Tuning a helical minibinder against ribonuclease VapC

The starting design is a 78-residue helical minibinder modelled against ribonuclease VapC from Pseudomonadota. Its fourth helix lays a row of mostly hydrophobic side chains across the target, flanked by helices 1 and 3 and a few salt bridges. All structures and binding effects described here are a computer model's best guesses, and none has been measured.

Target sequence: MYLLDTNIISELRKGGRADPGVTAFFATLAAEDIYLSVLTIGEIRRGLENIRNRGDREQAARLEAWLDMVVADYADRILGFDLDCAQLWGRLMSPSPQHPIDKQIAAIALIYDLTVVTRNTEDFKSTGVRCINPFSPPLVT

Starting binder sequence: MTLKEKMNEGFENSKDLAKKAGGKELVDIFDKKRAESDNGTDAMIAVVDEPIKDPKQKLFAMLLAIIFLLYVFDPNNQ

The two are predicted to dock like this:
């Protein structure tokens, strides 16, 4: 069971131009084993609001209606940052407050017992979360 | 790149992922809906709206729609 970090999703959106290791790893996954955090939904909303703020209000409203439907249909795979996650995040941020967003992702993954898929496994090492970097060849041991 | 061009490219990027990781049913749906649509956004909406028989492919289509939205909403979008 996997939680995709934002840098994996940012790579995947390149489609055929995405890193071959990332796309090969993605091809091995069952869709029901893939999770996203609510932070990914926040990134989508930020982009939608940028379109709206540029004055493309009709397009923004149409995309918003569709976004709401997609999120509702995918909700079981979108993991929230609740009180348990927040308490754990606080522990992960002391004494080293670096990479606060990555540590929020780690907190979600630890609470839900998921493996984080990320380019930056070093940013997660202090958290004890299981990580993989598909940009490198998998370990063969 | 125009917004319409980003929509069309985003659709093709999501189809590339469907080819690598999805099943033939999903790829065929992508091709059909693109041919029926004026732009990549309308095509992607139509893919998601298709009554996909395999529930694993339905979940995968939803994930690809999320990835598509992140592409179209990239801050570098003009």
């Amino acid at each position: 069971m996997y939680l995709l970090d934002t840098n994996i999703i940012s790579e995947l959106r390149k489609g055929g131009r995405a890193d071959p290791g990332v796309t090969a790893f993605f091809a091995t996954l069952a869709a029901e084993d893939i999770y996203l955090s609510v932070l990914t939904i926040g990134e989508i909303r930020r982009g939608l609001e940028n379109i709206r703020n540029r004055g493309d209000r009709e397009q923004a409203a149409r995309l918003e209606a569709w976004l709401d439907m997609v999120v509702a249909d995918y909700a079981d795979r979108i993991l929230g940052f609740d009180l348990d996650c927040a308490q754990l995040w606080g522990r992960l941020m002391s004494p080293s407050p670096q990479h606060p967003i990555d540590k929020q992702i780690a907190a979600i993954a630890l609470i839900y017992d998921l493996t984080v898929v990320t380019r930056n496994t070093e940013d997660f090492k202090s958290t004890g979360v299981r990580c993989i970097n598909p940009f490198s060849p998998p370990l063969v041991t | 790149m125009t917004l319409k061009e980003k929509m069309n490219e985003g659709f093709e990027n999501s189809k590339d992922l469907a080819k690598k990781a999805g099943g033939k049913e999903l790829v065929d749906i992508f091709d059909k809906k693109r041919a029926e649509s004026d732009n990549g956004t309308d095509a992607m909406i139509a893919v998601v709206d298709e009554p996909i028989k395999d529930p694993k492919q339905k979940l995968f289509a939803m994930l690809l729609a999320i990835i598509f939205l992140l592409y179209v909403f990239d801050p570098n979008n003009q």

Each round mutates the current lead, the best binder so far.

What does I45V/L59H do to the starting design? It is expected to hurt. On helix 3, V45 still rests against target W66. On helix 4, L59 packed against target A31, E32 and Y74, whereas histidine only grazes that area. Losing the leucine's fit is the likelier cause, though the mutations are not tested separately.

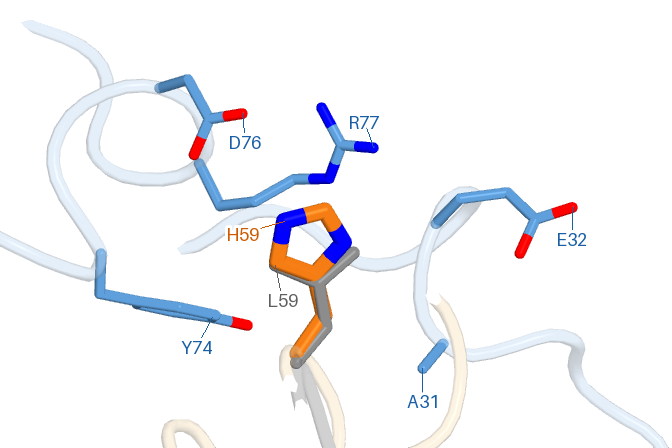
L59H near target A31, E32 and Y74, with the old side chain gray, the new one orange and target residues blue. In every panel, a dashed line is a polar contact in that particular model; the description keeps to bonds found in a majority of the models.

How does A21Y/K56H fare? Predicted affinity decreases. Y21 on helix 1 keeps alanine's contacts with target F26 and A27 and adds a hydrogen bond to the backbone of target T23. On helix 4, H56 replaces a salt bridge to target E32 with a hydrogen bond. The lost charge pairing, or tyrosine's bulk, may outweigh the gain.

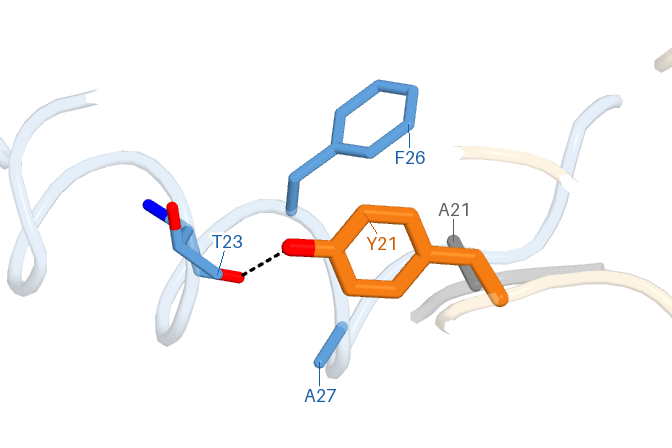
A21Y beside target T23, F26 and A27.

What about two aromatics on helix 3, M44F/I45Y? This variant is predicted to bind more weakly. Both positions still meet target W66, and Y45 also reaches target M69, so the contacts do not explain the decline.

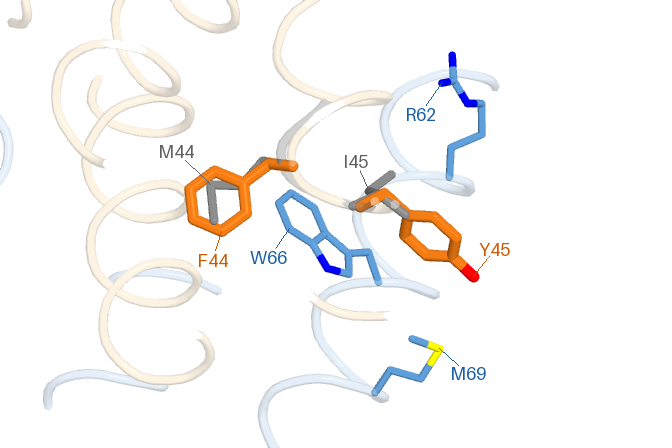
M44F/I45Y with target R62, W66 and M69.

Does N13Q/L59D change the picture? The pair is expected to hurt, leaving the starting design in the lead. Q13 on helix 1 preserves the hydrogen bond to target R13's backbone, but binder D16 loses its hold on target G15 and G16. D59 trades leucine's packing for a salt bridge with target R77. Together with L59H, this suggests that polar side chains suit position 59 poorly.

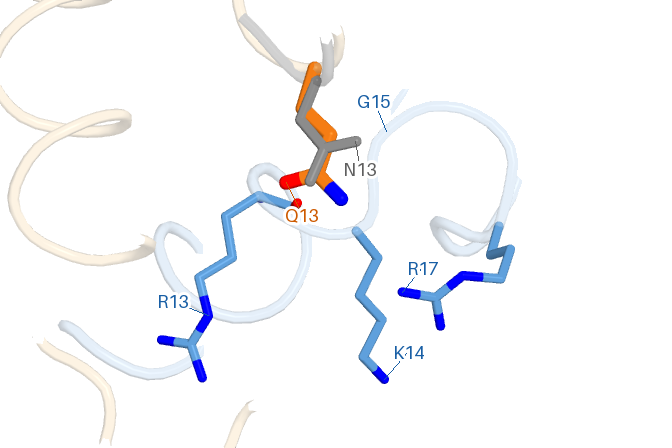
N13Q alongside target R13, K14, G15 and R17.

What happens with K20I/T41F? Predicted affinity increases, and this becomes the current lead. I20 on helix 1 touches target T23, as lysine did. On helix 3, T41 scarcely reached target L63, while F41 lies against target R62, L63 and W66. Binder M7 and V48 also gain contacts on that patch. Covering its nonpolar surface plausibly drives the gain, although I20 may contribute.

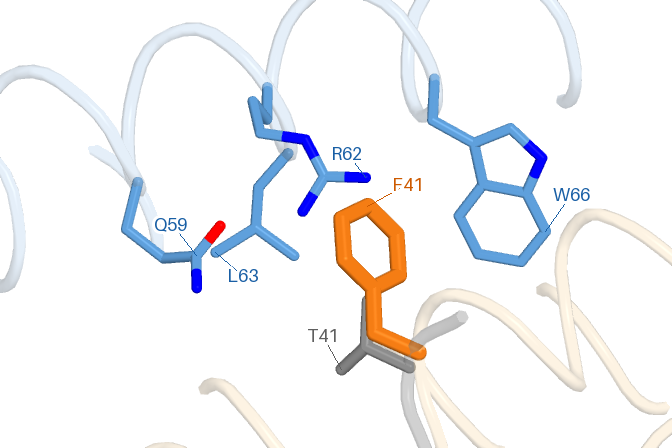
T41F among target Q59, R62, L63 and W66.

How does helix 4 take L59W/L63I? The variant is predicted to bind more weakly than the current lead. W59 keeps much of leucine's packing and hydrogen bonds to the backbone of target A31 and I34. Binder I63, however, retains only target I34, giving up F26, L36 and Y74, and binder F41 and M44 lose target W66. The new hydrogen bonds apparently cannot repay the lost packing.

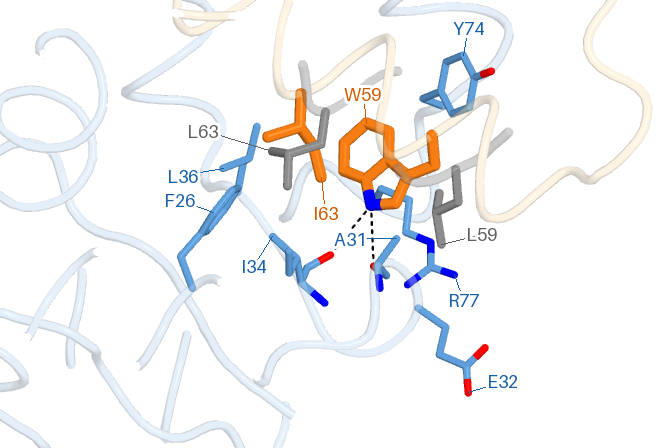
L59W/L63I with target F26, A31, I34, L36 and Y74.

Where does M7Y/M62L land? It is expected to help, and both mutations carry forward. On helix 1, M7 leaned on target Q59 and L63; tyrosine keeps the latter contact and hydrogen bonds to Q59. L62 on helix 4 meets target V70, D73 and Y74, just as methionine did. The hydrogen bond is the visible gain, but the less flexible leucine could also matter.

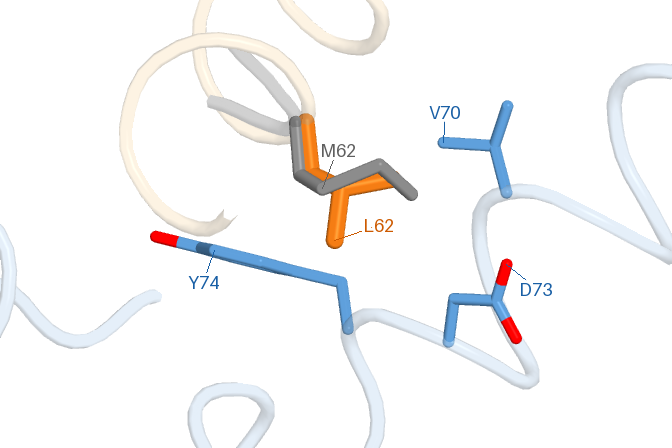
M62L against target V70, D73 and Y74.

What comes of F41L/F60D? Predicted affinity holds about level, and the current lead stays. L41 covers the same target residues as phenylalanine, suggesting that a ring is optional there. On helix 4, F60 sat against target F26 and A31, while aspartate merely brushes A31, so that packing may be dispensable.

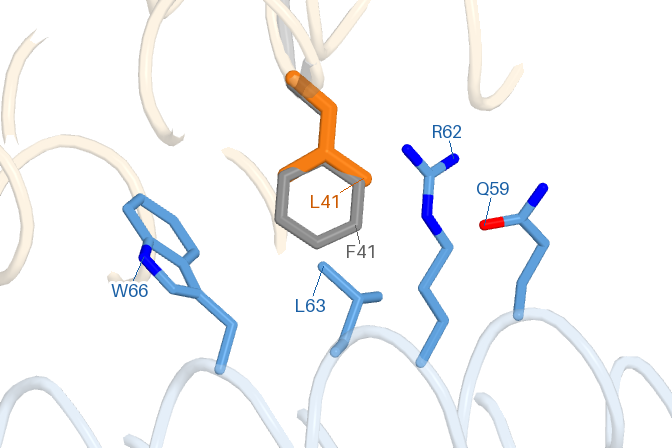
F41L next to target Q59, R62, L63 and W66.

What is the effect of L70Y/F73L, at the end of helix 4? The design is predicted to bind more tightly and becomes the current lead. Y70 keeps target I9 and I44 and adds packing with T6, S10 and R13, but loses target E43 and a backbone hydrogen bond to R13. L73 keeps target G47, L48 and I51 while releasing I44 and L63. Either tyrosine's reach or an easier fit for the smaller leucine could be responsible.

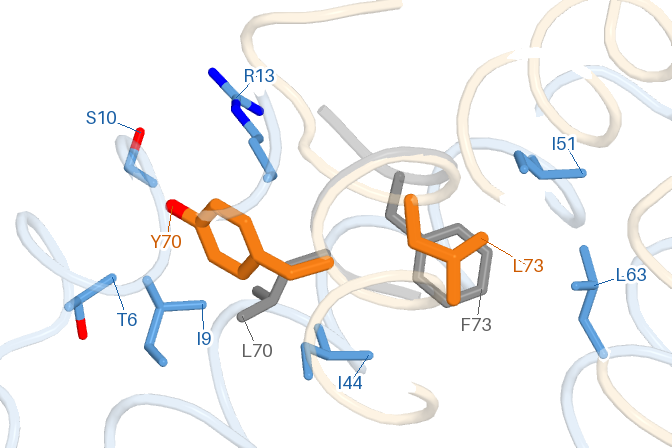
L70Y/F73L with target T6, I9, S10, R13, I44 and I51.

How about V72I/Q78S? Little change in binding is expected, so neither is kept. I72 on helix 4 settles against target L63, which valine only skimmed, while S78 in the terminal loop loses glutamine's contact with target I51. The effects may cancel, or both may be small.

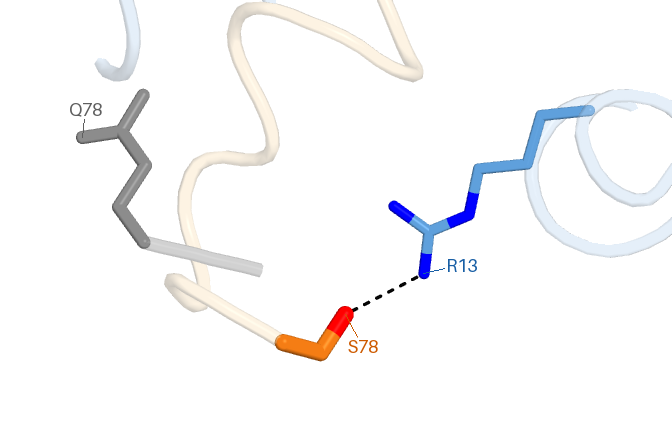
Q78S with target R13, the old binder overlaid on the new pose.

What follows from F60E/Y70L? Predicted affinity is essentially unchanged, and the current lead stands. Like aspartate, E60 gives up target F26. L70 drops target T6 and S10 but recovers the backbone hydrogen bond to target R13. This hints that F73L mattered more than L70Y in their joint gain, though F60E clouds the comparison.

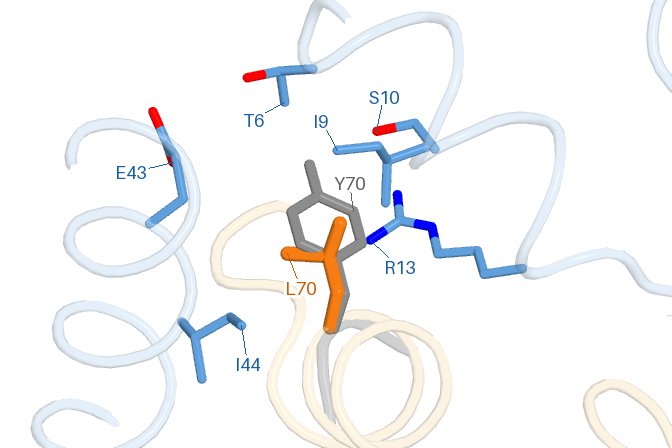
Y70L near target T6, I9, S10, R13 and I44.

How does the binder respond to I45L/A65Y? Predicted affinity decreases sharply. L45 still touches target W66. On helix 4, A65 sat against target W66 and V70; tyrosine keeps both and reaches M69, yet binder F41 loses target R62, M44 loses target W66, and Y7 packs less on target Q59. A large ring in an alanine-sized space probably pushes its neighbors off the target.

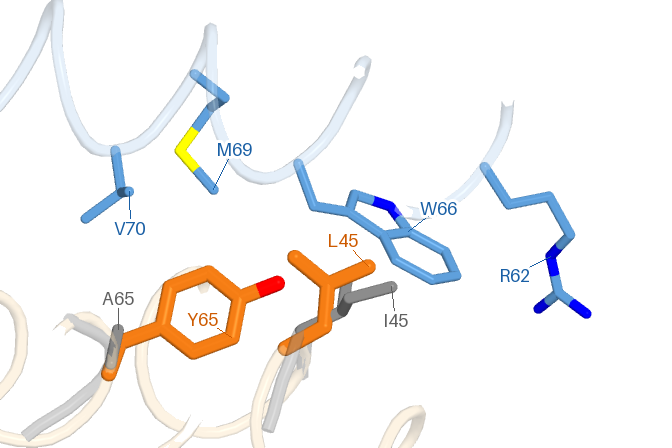
I45L/A65Y around target R62, W66, M69 and V70.

What does Y7I/L62V bring? It is expected to hurt. I7 cannot make tyrosine's hydrogen bond to target Q59, hardly reaches that residue and loses target L63. V62 maintains leucine's contacts with target D73 and Y74, which points to position 7 as the likelier cause.

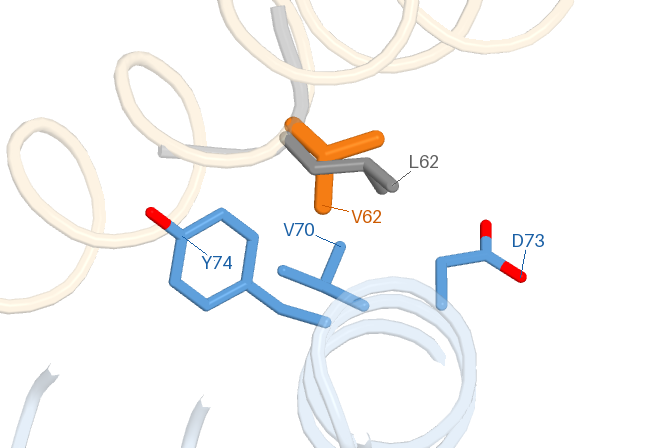
L62V facing target V70, D73 and Y74.

What if helix 1 carries L17M/I20V? The variant is predicted to bind about as tightly as the current lead and is set aside. M17 keeps target G15 and F26 but loses L12, while V20 meets target T23 and A27 as isoleucine did. Modest hydrophobic swaps seem tolerated here.

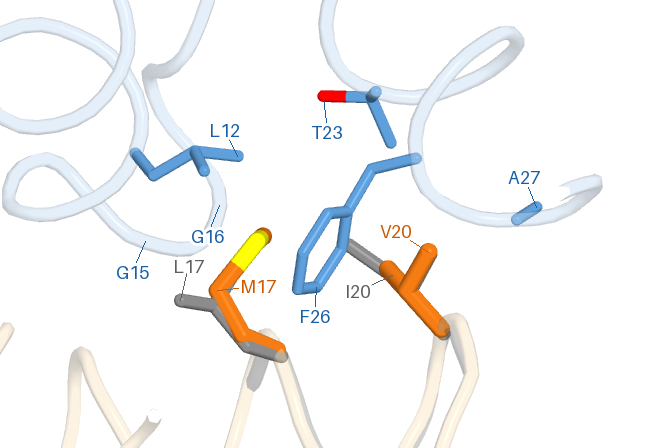
L17M/I20V beside target L12, G15, T23, F26 and A27.

Does I45R/L63F shift the balance? Predicted affinity stays much the same, and the current lead remains. Binder F63 keeps target F26, I34 and Y74 and extends to L4, I9 and L12. R45 still lies on target W66 but brings a positive charge near target R62. Repulsion may offset the extra packing.

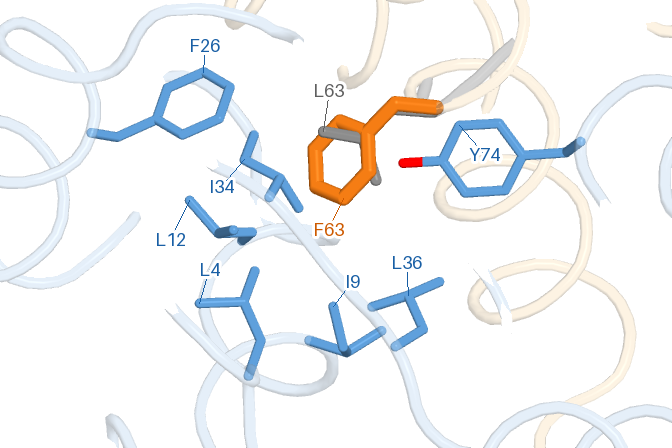
L63F among target L4, I9, L12, F26, I34 and Y74.

How does F41Y/Y70A compare? It is expected to make little difference and is not adopted. Y41 keeps target L63 and W66 and hydrogen bonds to the backbone of target R62. A70 sheds most of tyrosine's contacts, keeping target I44 and making a backbone hydrogen bond to target R13. Unless Y41 compensates, position 70 seems to need little bulk.

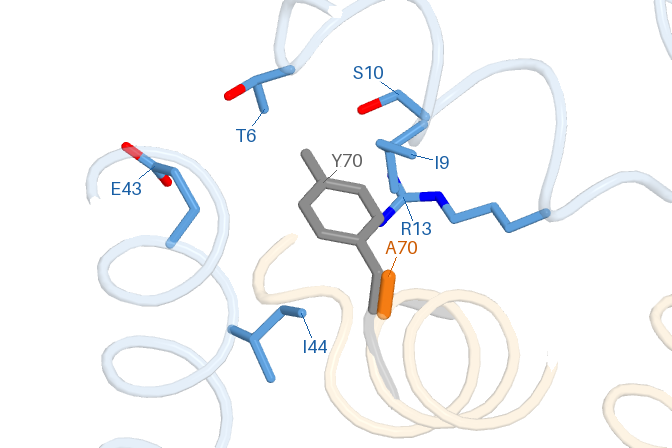
Y70A with target T6, I9, S10, R13 and I44.

The best design overall carries M7Y/K20I/T41F/M62L/L70Y/F73L. It is predicted to bind far more tightly than the start, with a confidently modelled interface.

Final binder sequence: MTLKEKYNEGFENSKDLAKIAGGKELVDIFDKKRAESDNGFDAMIAVVDEPIKDPKQKLFALLLAIIFLYYVLDPNNQ

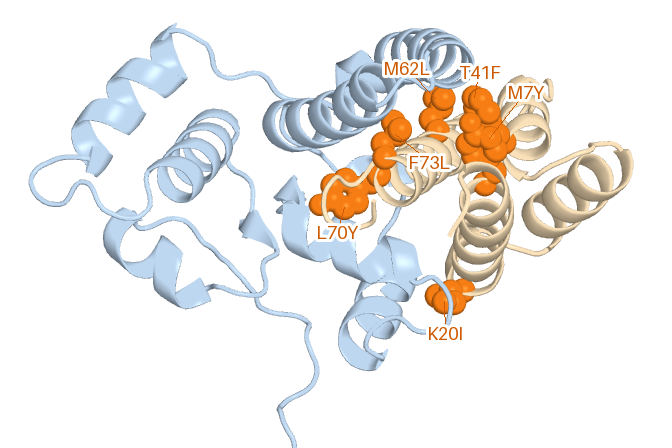
The final complex, with the target pale blue, the binder pale orange and side chains that differ from the start as orange spheres.

For this target, the predictions favor a hydrophobic helix 4 whose side chains are sized to fit. Binder L59, L62, L63 and I66 surround target Y74, binder I67 meets target I9 and L12, and binder L73 covers target G47, L48 and I51. On the flanks, they favor a sizeable, largely nonpolar residue at binder position 41, beside target W66, and a tyrosine at position 7 that can hydrogen bond to target Q59. Binder E9, D42, K56 and D74 supply salt bridges to target R17, R62, E32 and R13, respectively. Binder positions 60 and 70 look permissive.

Because mutations come in pairs, lessons about single positions remain inferences. With that caution, the predictions argue most strongly against bulk at binder position 65. They also favor avoiding polar residues at 59, isoleucine at 7 or 63, and the loss of the positive charge at 56.